# Minibinder design against a Pcc1-like KEOPS subunit

The binder covered a mostly helical surface of the Pcc1-like subunit of the KEOPS complex from Halobacteriales. Small polar side chains lay among nonpolar ones on this surface, with arginines and aspartates nearby. All structures and binding effects described here were computed, and none was measured.

Target sequence: MSPDGHGDADADAGVAAPADRFPHETVLDLSCDDPEAAALVATSLRQDVSRIDGGRSTAAVAREGTTVQVTIRAADLTALRAGLNTWTSLVDVADRTRRAALD

Starting binder sequence: MKYSDEEVKEWYEKAEKSLNDDYPEIEQLGIGLEDFAYAFEKMFEDIENAESKEEREKLFERREKLREKFVDKQTKKKVKRLKELL

Predicted structure:
């Protein structure tokens, strides 16, 4: 008997994965002018991820080149909307912060 | 899970009062980033459950004012932190 060869999208199923508790997802995409700006934005946003205790939503930050993505997951649609609005505010903070540092 | 809906509503009201009084730091009043996230979840539920368009608009306006003060204070804090590293 072999597994279906299908990975392991849930390889850490023994850990409370966001999808098990937070089935709703949305993504914020940020395009920056250059990789340095994107790196600063991502750094600011990552600081905020560890300060959210995962009540009814969570977030993850990824960066590739000049693009930063914040993936928000939530327990229900109301929490997803609230999380989206919270993270939109944190993106605003990150953008203002990097502009102050780079200008 | 961490706090009841009543406790989050009290933090929302405390945050609003705090942000209006000589702009003290939110964290000094016991309102941190996770408290803000919970308050925002509660505010959004209140907006969704508003009984009239007028009530919904008033709640939305309160939330936007709180958001503006939060963003300003967080930006100033992070800019100061970055400049200390440079």
């Amino acid at each position: 008997m072999s597994p279906d060869g299908h990975g392991d999208a849930d390889a850490d199923a023994g850990v409370a994965a966001p999808a098990d508790r937070f089935p709703h997802e949305t993504v914020l995409d940020l395009s920056c002018d250059d990789p340095e700006a994107a790196a600063l934005v991502a750094t600011s946003l990552r600081q905020d991820v560890s300060r959210i205790d995962g009540g009814r939503s969570t977030a993850a930050v990824a960066r590739e080149g000049t693009t930063v993505q914040v993936t928000i997951r939530a327990a229900d649609l109301t929490a997803l909307r609230a999380g989206l609005n919270t993270w939109t505010s944190l993106v605003d903070v990150a953008d203002r912060t990097r502009r102050a540092a780079l200008d | 899970m961490k706090y009841s809906d009543e406790e989050v509503k009290e933090w929302y009201e405390k945050a609003e009062k705090s942000l209006n009084d000589d702009y003290p730091e939110i964290e000094q009043l016991g309102i941190g980033l996770e408290d803000f996230a919970y308050a925002f979840e509660k505010m959004f539920e209140d907006i969704e459950n508003a009984e009239s368009k007028e009530e919904r608009e008033k709640l939305f306006e309160r939330r936007e004012k709180l958001r503006e003060k939060f963003v300003d204070k967080q930006t100033k804090k992070k800019v100061k932190r970055l400049k200390e590293l440079l």

At the start, binder helix 2 ran from target Asp48 and Ile52 across Thr86 to Arg81. Helix 3 followed the target helix from Ser89 to Ala101. Each design was made from, and compared with, the best design so far.

## 1. R63Q

Binder Arg63, on helix 3, only grazed target Asn85. Its mutation to glutamine was predicted to be tolerated, without a gain, so the starting design stayed. Gln63 made the same marginal contact, suggesting that the positive charge contributed little here.

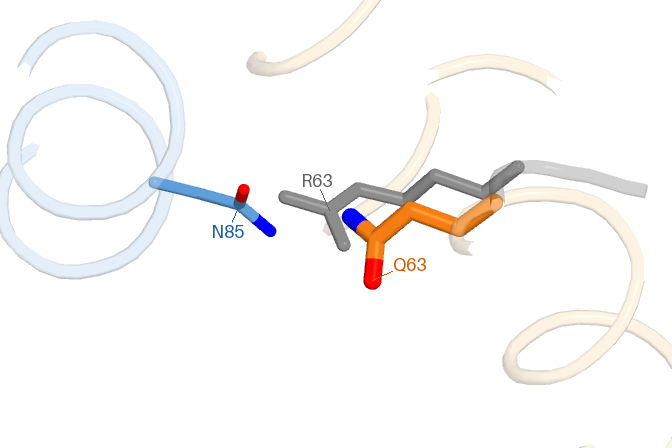
R63Q beside target Asn85, with the old side chain in gray, the new one in orange and the target in blue. Dashes in these pictures mark polar contacts in a single prediction; only those that persist from model to model count as bonds in the text.

## 2. E34N+F44V

On binder helix 2, Glu34 brushed target Arg51, Ile52 and Asp53, while Phe44 rested against Arg81. The design came out behind in the prediction and was dropped. Asn34 stayed peripheral, Val44 scarcely reached target Arg81 and Asn85, and binder Leu33 lost contact with Arg51. Looser packing in this model may explain the result, but neither mutation could be blamed alone.

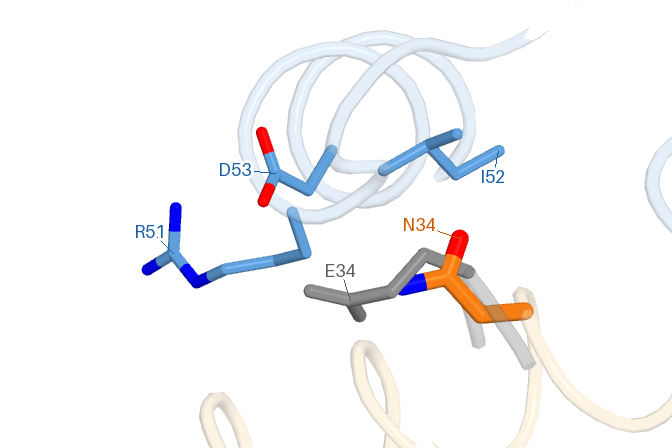
E34N beside target Arg51, Ile52 and Asp53.

## 3. A37L+F40N

Binder Ala37, on helix 2, lay just within reach of target Ile52 and Thr86, and Phe40 had no consistent partner. Together the mutations were predicted to strengthen binding, giving a new best design so far.

The binder shifted, Leu37 settled against target Thr86, and Asn40 lay against Ala82 and Asn85 while hydrogen bonding to Asn85 and Thr86. Leucine plausibly filled space that alanine left open, and the amide offered polar partners that a phenyl ring could not. Their separate contributions were unknown.

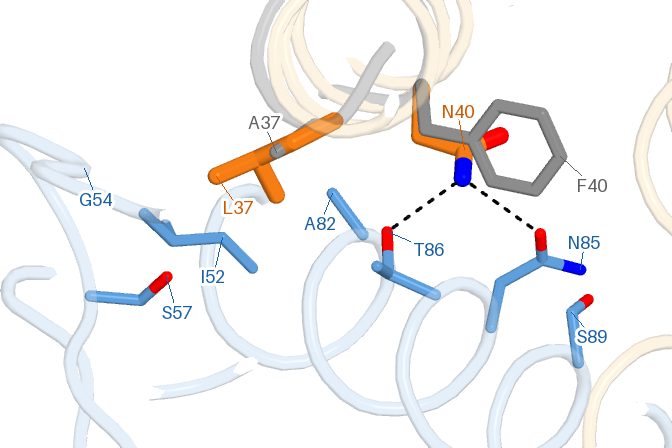
A37L+F40N among target residues including Ile52, Ala82, Asn85 and Thr86.

## 4. Y12N+T75Y

Tyr12, on binder helix 1, made no lasting target contact, and Thr75 on helix 3 leaned on target Arg96. By the model, this design was less likely to bind, and it was set aside. Asn12 found no partner. Tyr75 reached target Arg96 and Thr97, but the binder moved, its Val71 left Arg96, and its Lys78 lost a hydrogen bond to the Ser44 backbone. The large ring may have disturbed the seating of helix 3.

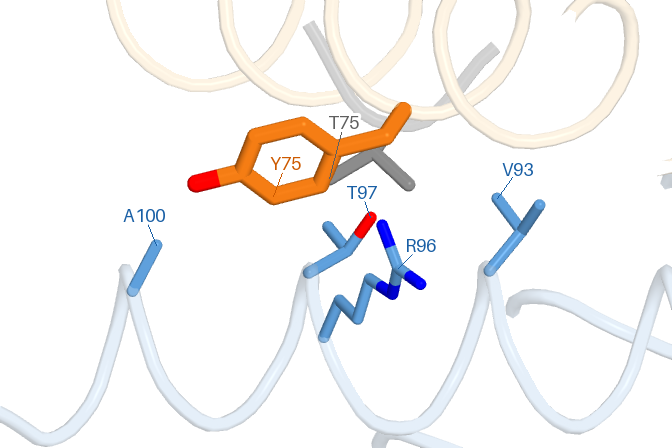
T75Y with target Val93, Arg96, Thr97 and Ala100.

## 5. L33Y+F36L

On binder helix 2, Leu33 sat among target Asp48, Arg51, Ile52 and Leu90, and Phe36 covered Thr86 and Ser89. The pair was predicted to be damaging and was not kept. Tyr33 retained those neighbours and hydrogen bonded to target Asp48, but Leu36 no longer reached Ser89, and binder Asn40 lost its hydrogen bond to Asn85. Extra bulk at 33, reduced coverage at 36, or both may have outweighed the new bond.

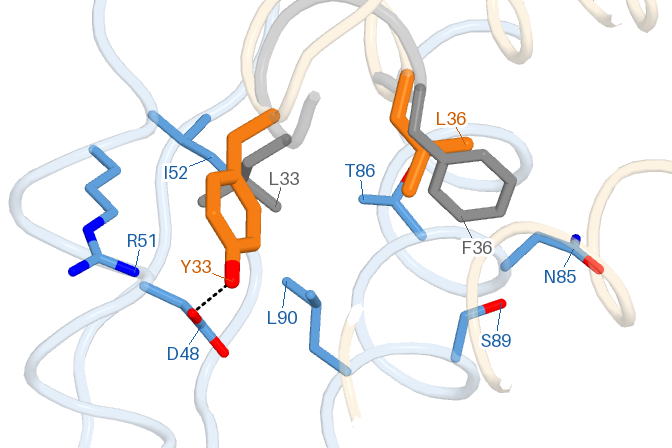
L33Y+F36L with target residues including Asp48, Ile52, Thr86 and Ser89.

## 6. Y12K+D21F

Neither Tyr12 on binder helix 1 nor Asp21 in a loop engaged the target consistently. The design came out level in the prediction and was not adopted. Although the binder repositioned, Lys12 and Phe21 also lacked stable partners, which probably explains the indifference.

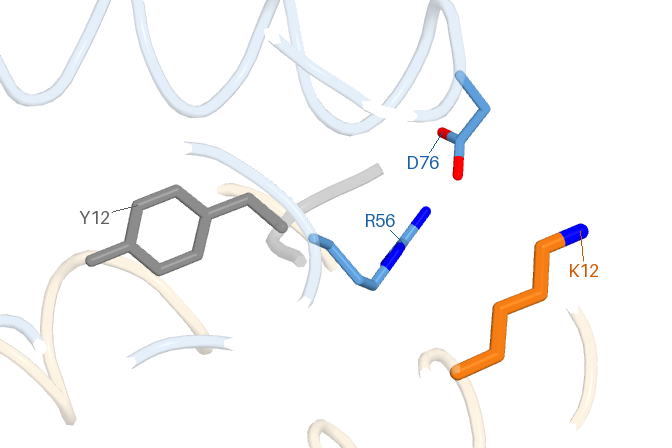
Y12K with target Arg56 and Asp76, the old binder superimposed on the new pose.

## 7. N40T+V79N

Binder Asn40 hydrogen bonded to target Asn85 and Thr86, while Val79 on helix 3 fitted against Thr97 and Ala100. These mutations were predicted to weaken binding greatly and were discarded. The model could not place the binder reliably, so no new contacts could be read. Threonine may have been too short for the amide's bonds, or asparagine too polar for valine's site.

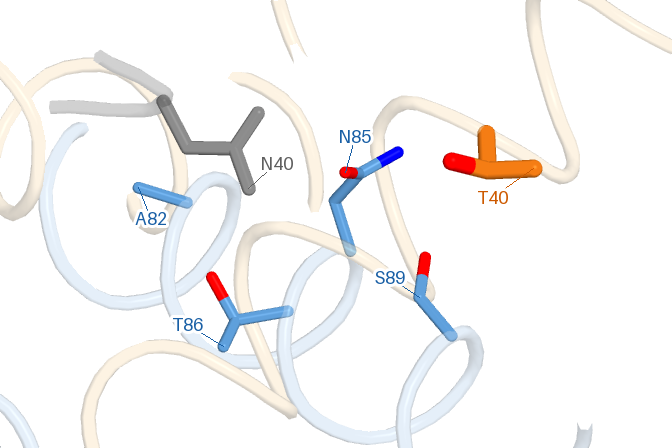
N40T overlaid on the earlier design's pose, with target Ala82, Asn85, Thr86 and Ser89.

## 8. R67Q

Arg67, on binder helix 3, lay against target Ser89 and formed a salt bridge with Asp92. Glutamine left predicted binding about unchanged, and arginine was retained. Gln67 only skimmed target Asn85 and Ser89, and binder Lys78 lost its bond to the Ser44 backbone. The salt bridge seemed dispensable, as ion pairs often are when water competes for them.

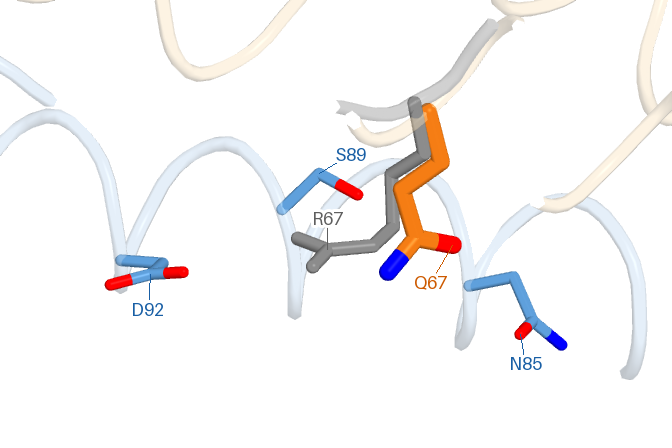
R67Q near target Asn85, Ser89 and Asp92.

## 9. Y38K

Tyr38, on binder helix 2, had no regular contact with the target. With lysine there, the design came out ahead in the prediction and became the best design so far. Lys38 had no regular contact either, so the contacts did not explain the gain.

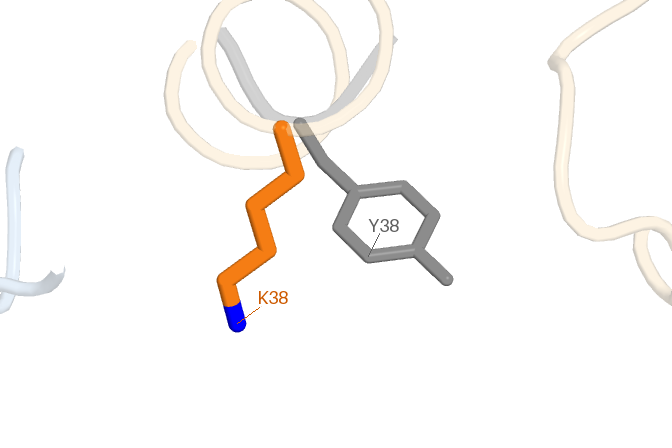
Y38K, with no target residue close enough to be drawn.

## 10. L37E+N40F

Binder Leu37 rested on target Thr86, while Asn40 touched Ala82 and hydrogen bonded to Thr86. The model rated this design far less likely to bind, and it was rejected. In a shifted pose, Glu37 met target Ala82 and hydrogen bonded to Ser57, Phe40 lay on Asn85, and binder Glu68 paired with Arg96. These contacts apparently could not offset placing a charge in a nonpolar role, losing the amide's hydrogen bond, or both.

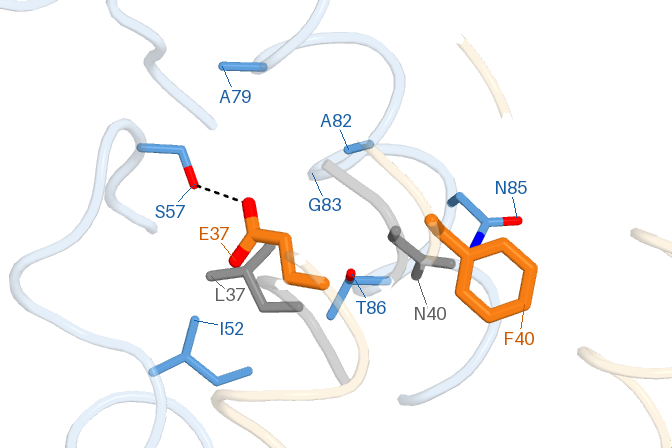
L37E+N40F with target residues including Ser57, Ala82, Asn85 and Thr86.

## 11. I26E+E34N

Binder Ile26, in a loop, had no settled partner. Glu34 by now lay against target Asp53 and hydrogen bonded to its backbone. The pair was predicted to be advantageous, and both mutations were carried forward.

Glu26 stayed unengaged. Asn34 contacted target Ile52 and Asp53 and bonded to the backbones of Arg51 and Asp53, while binder Lys83 left Ala101. A neutral amide may suit this acidic loop better than glutamate. However, E34N had also been part of the setback in design 2, so the benefit may have depended on context or come from I26E.

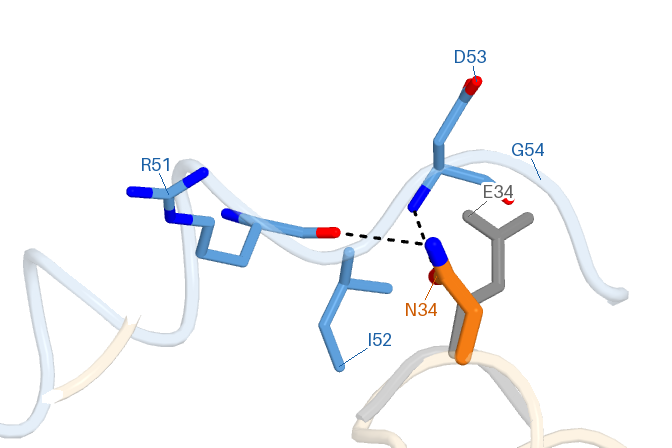
E34N alongside target Arg51, Ile52, Asp53 and Gly54.

## 12. F44V

Binder Phe44 now spanned target Arg81, Ala82 and Asn85. On its own, valine was predicted to be tolerated, though it was not adopted. Val44 nestled against target Thr78, Arg81 and Ala82. Binder Glu48 gained a salt bridge with Arg81, while binder Arg63 lost its hold on Asn85. In this background a smaller nonpolar side chain seemed sufficient.

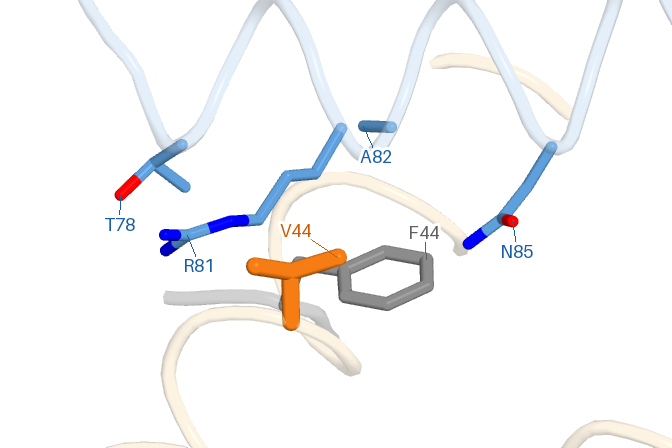
F44V with target Thr78, Arg81, Ala82 and Asn85.

## 13. Y12D+E16L

In the best design so far, binder helix 1 reached the target, with Tyr12 against Thr43, Ser44 and Gln47, and Glu16 in a salt bridge with Arg51. The mutations made little difference to predicted binding and were not kept. Asp12 just grazed target Thr43, and Leu16 had no persistent contact, suggesting that those helix 1 interactions mattered little.

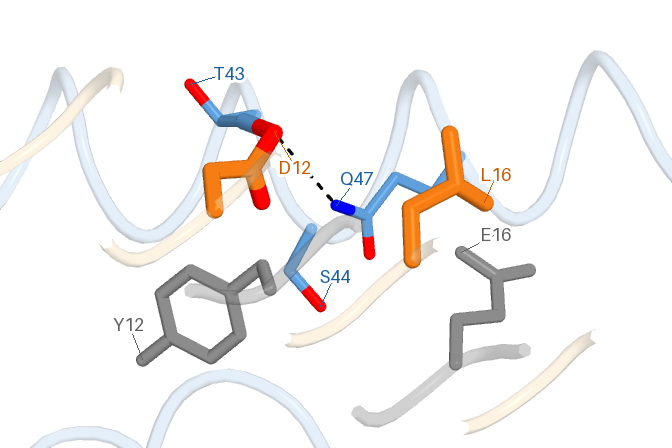
Y12D+E16L with target Thr43, Ser44 and Gln47, the old binder superimposed on the new pose.

## 14. K9Y+V71F

Lys9, on binder helix 1, brushed target Thr43, and Val71 on helix 3 sat among Ser89, Val93 and Arg96. The design came out far behind in the prediction and was dropped.

Tyr9 contacted target Gln47 and hydrogen bonded to it through its own backbone. Phe71 met target Ser89, Leu90 and Val93. Helix 2 gained some contacts, but binder Leu33, Phe36 and Arg63 lost their packing against Arg51, Ser89 and Asn85, respectively. A ring at 71 may have crowded the interface, although K9Y could also have contributed.

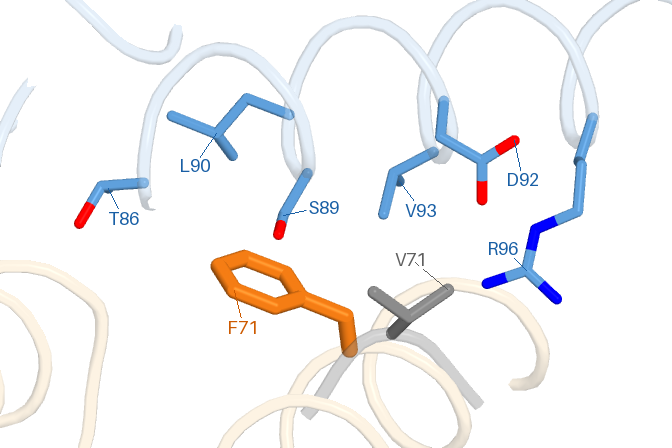
V71F among target residues including Ser89, Leu90, Val93 and Arg96.

## 15. L33V+Q74H

Binder Leu33 contacted target Asp48, Arg51, Ile52 and Leu90, and Gln74 on helix 3 lay against Val93. The pair was predicted to strengthen binding and became the best design so far.

Val33 kept those neighbours except Arg51, and His74 added a hydrogen bond to target Asp48 while staying on Val93. Binder Asn34 traded its bond to the Arg51 backbone for one to the Asp53 side chain, binder Lys38 formed a salt bridge with Asp53, and binder Arg63 lost packing against Asn85. The smaller residue at 33, the new bond from 74, or both may have improved the fit.

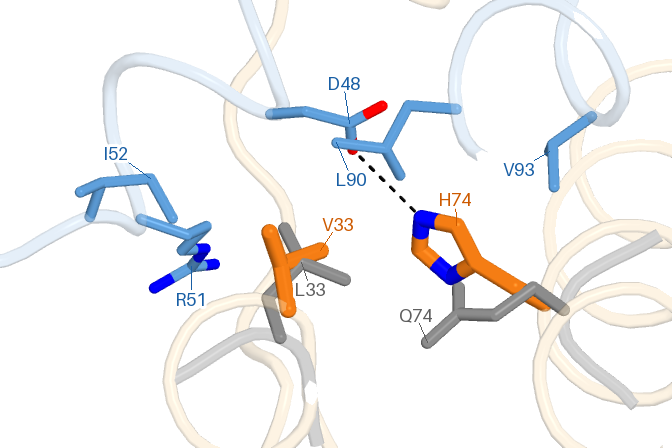
L33V+Q74H with target Asp48, Arg51, Ile52, Leu90 and Val93.

## 16. E25D+V79N

Binder Glu25, in a loop, had no stable partner, whereas Val79 rested on target Thr97 and Ala100. The mutations were predicted to be severely damaging and were discarded. The binder shifted, and neither new residue held a contact. Binder Asn34 and Leu82 lost packing against Asp53 and Ala101, respectively, and binder Asn40 lost its bond to Asn85. Because V79N also featured in design 7, losing the nonpolar valine was the likelier cause, though it was never tested alone.

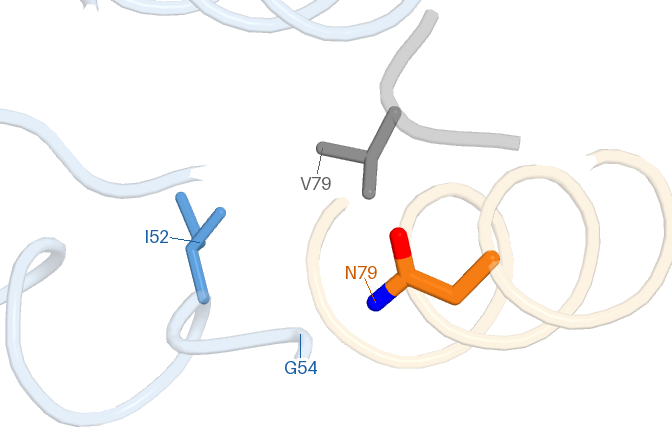
V79N with target Ile52 and Gly54, the old binder superimposed on the new pose.

## The best design

Design 15 was the best overall, carrying I26E+L33V+E34N+A37L+Y38K+F40N+Q74H. It came out far ahead of the start in the prediction, and its interface was modelled with confidence.

Final binder sequence: MKYSDEEVKEWYEKAEKSLNDDYPEEEQLGIGVNDFLKANEKMFEDIENAESKEEREKLFERREKLREKFVDKHTKKKVKRLKELL

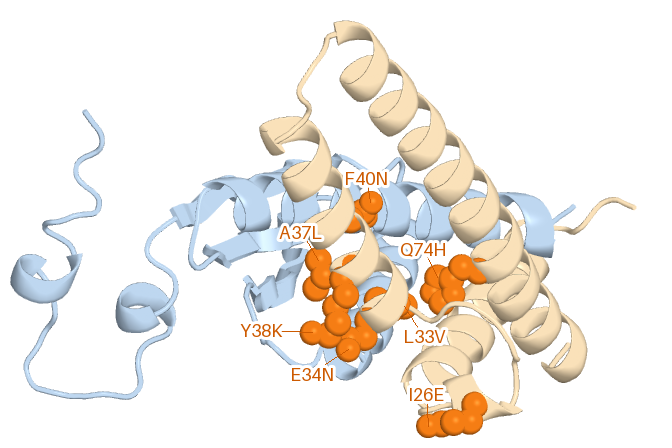
The whole final complex, with the target in pale blue, the binder in pale orange and side chains that differ from the start as orange spheres.

## What this target wants from a binder

The predictions favored an interface carried by binder helices 2 and 3, with compact nonpolar side chains at its packing sites. These were Val33 against target Ile52 and Leu90, Leu37 against Ile52 and Thr86, Val71 against Val93, and Val79 against Thr97 and Ala100. Binder Phe36 covered target Thr86 and Ser89.

Around this packing, they favored matched polar groups: binder Asn40 for target Asn85 and Thr86, Asn34 for Asp53, and His74 for Asp48. Binder Lys78 also paired with Asp48 but was never varied. Lysine at binder position 38, which eventually reached Asp53, was the only gain traced to a single mutation, and the other preferences were inferred from pairs.

Binder positions 12, 16, 44, 63 and 67 tolerated substitution, even where a salt bridge was lost. The predictions favored avoiding aromatic bulk at 33, 71 and 75, a smaller side chain at 36, an acid at 37, replacement of the amide at 40, and especially a polar residue such as asparagine at 79.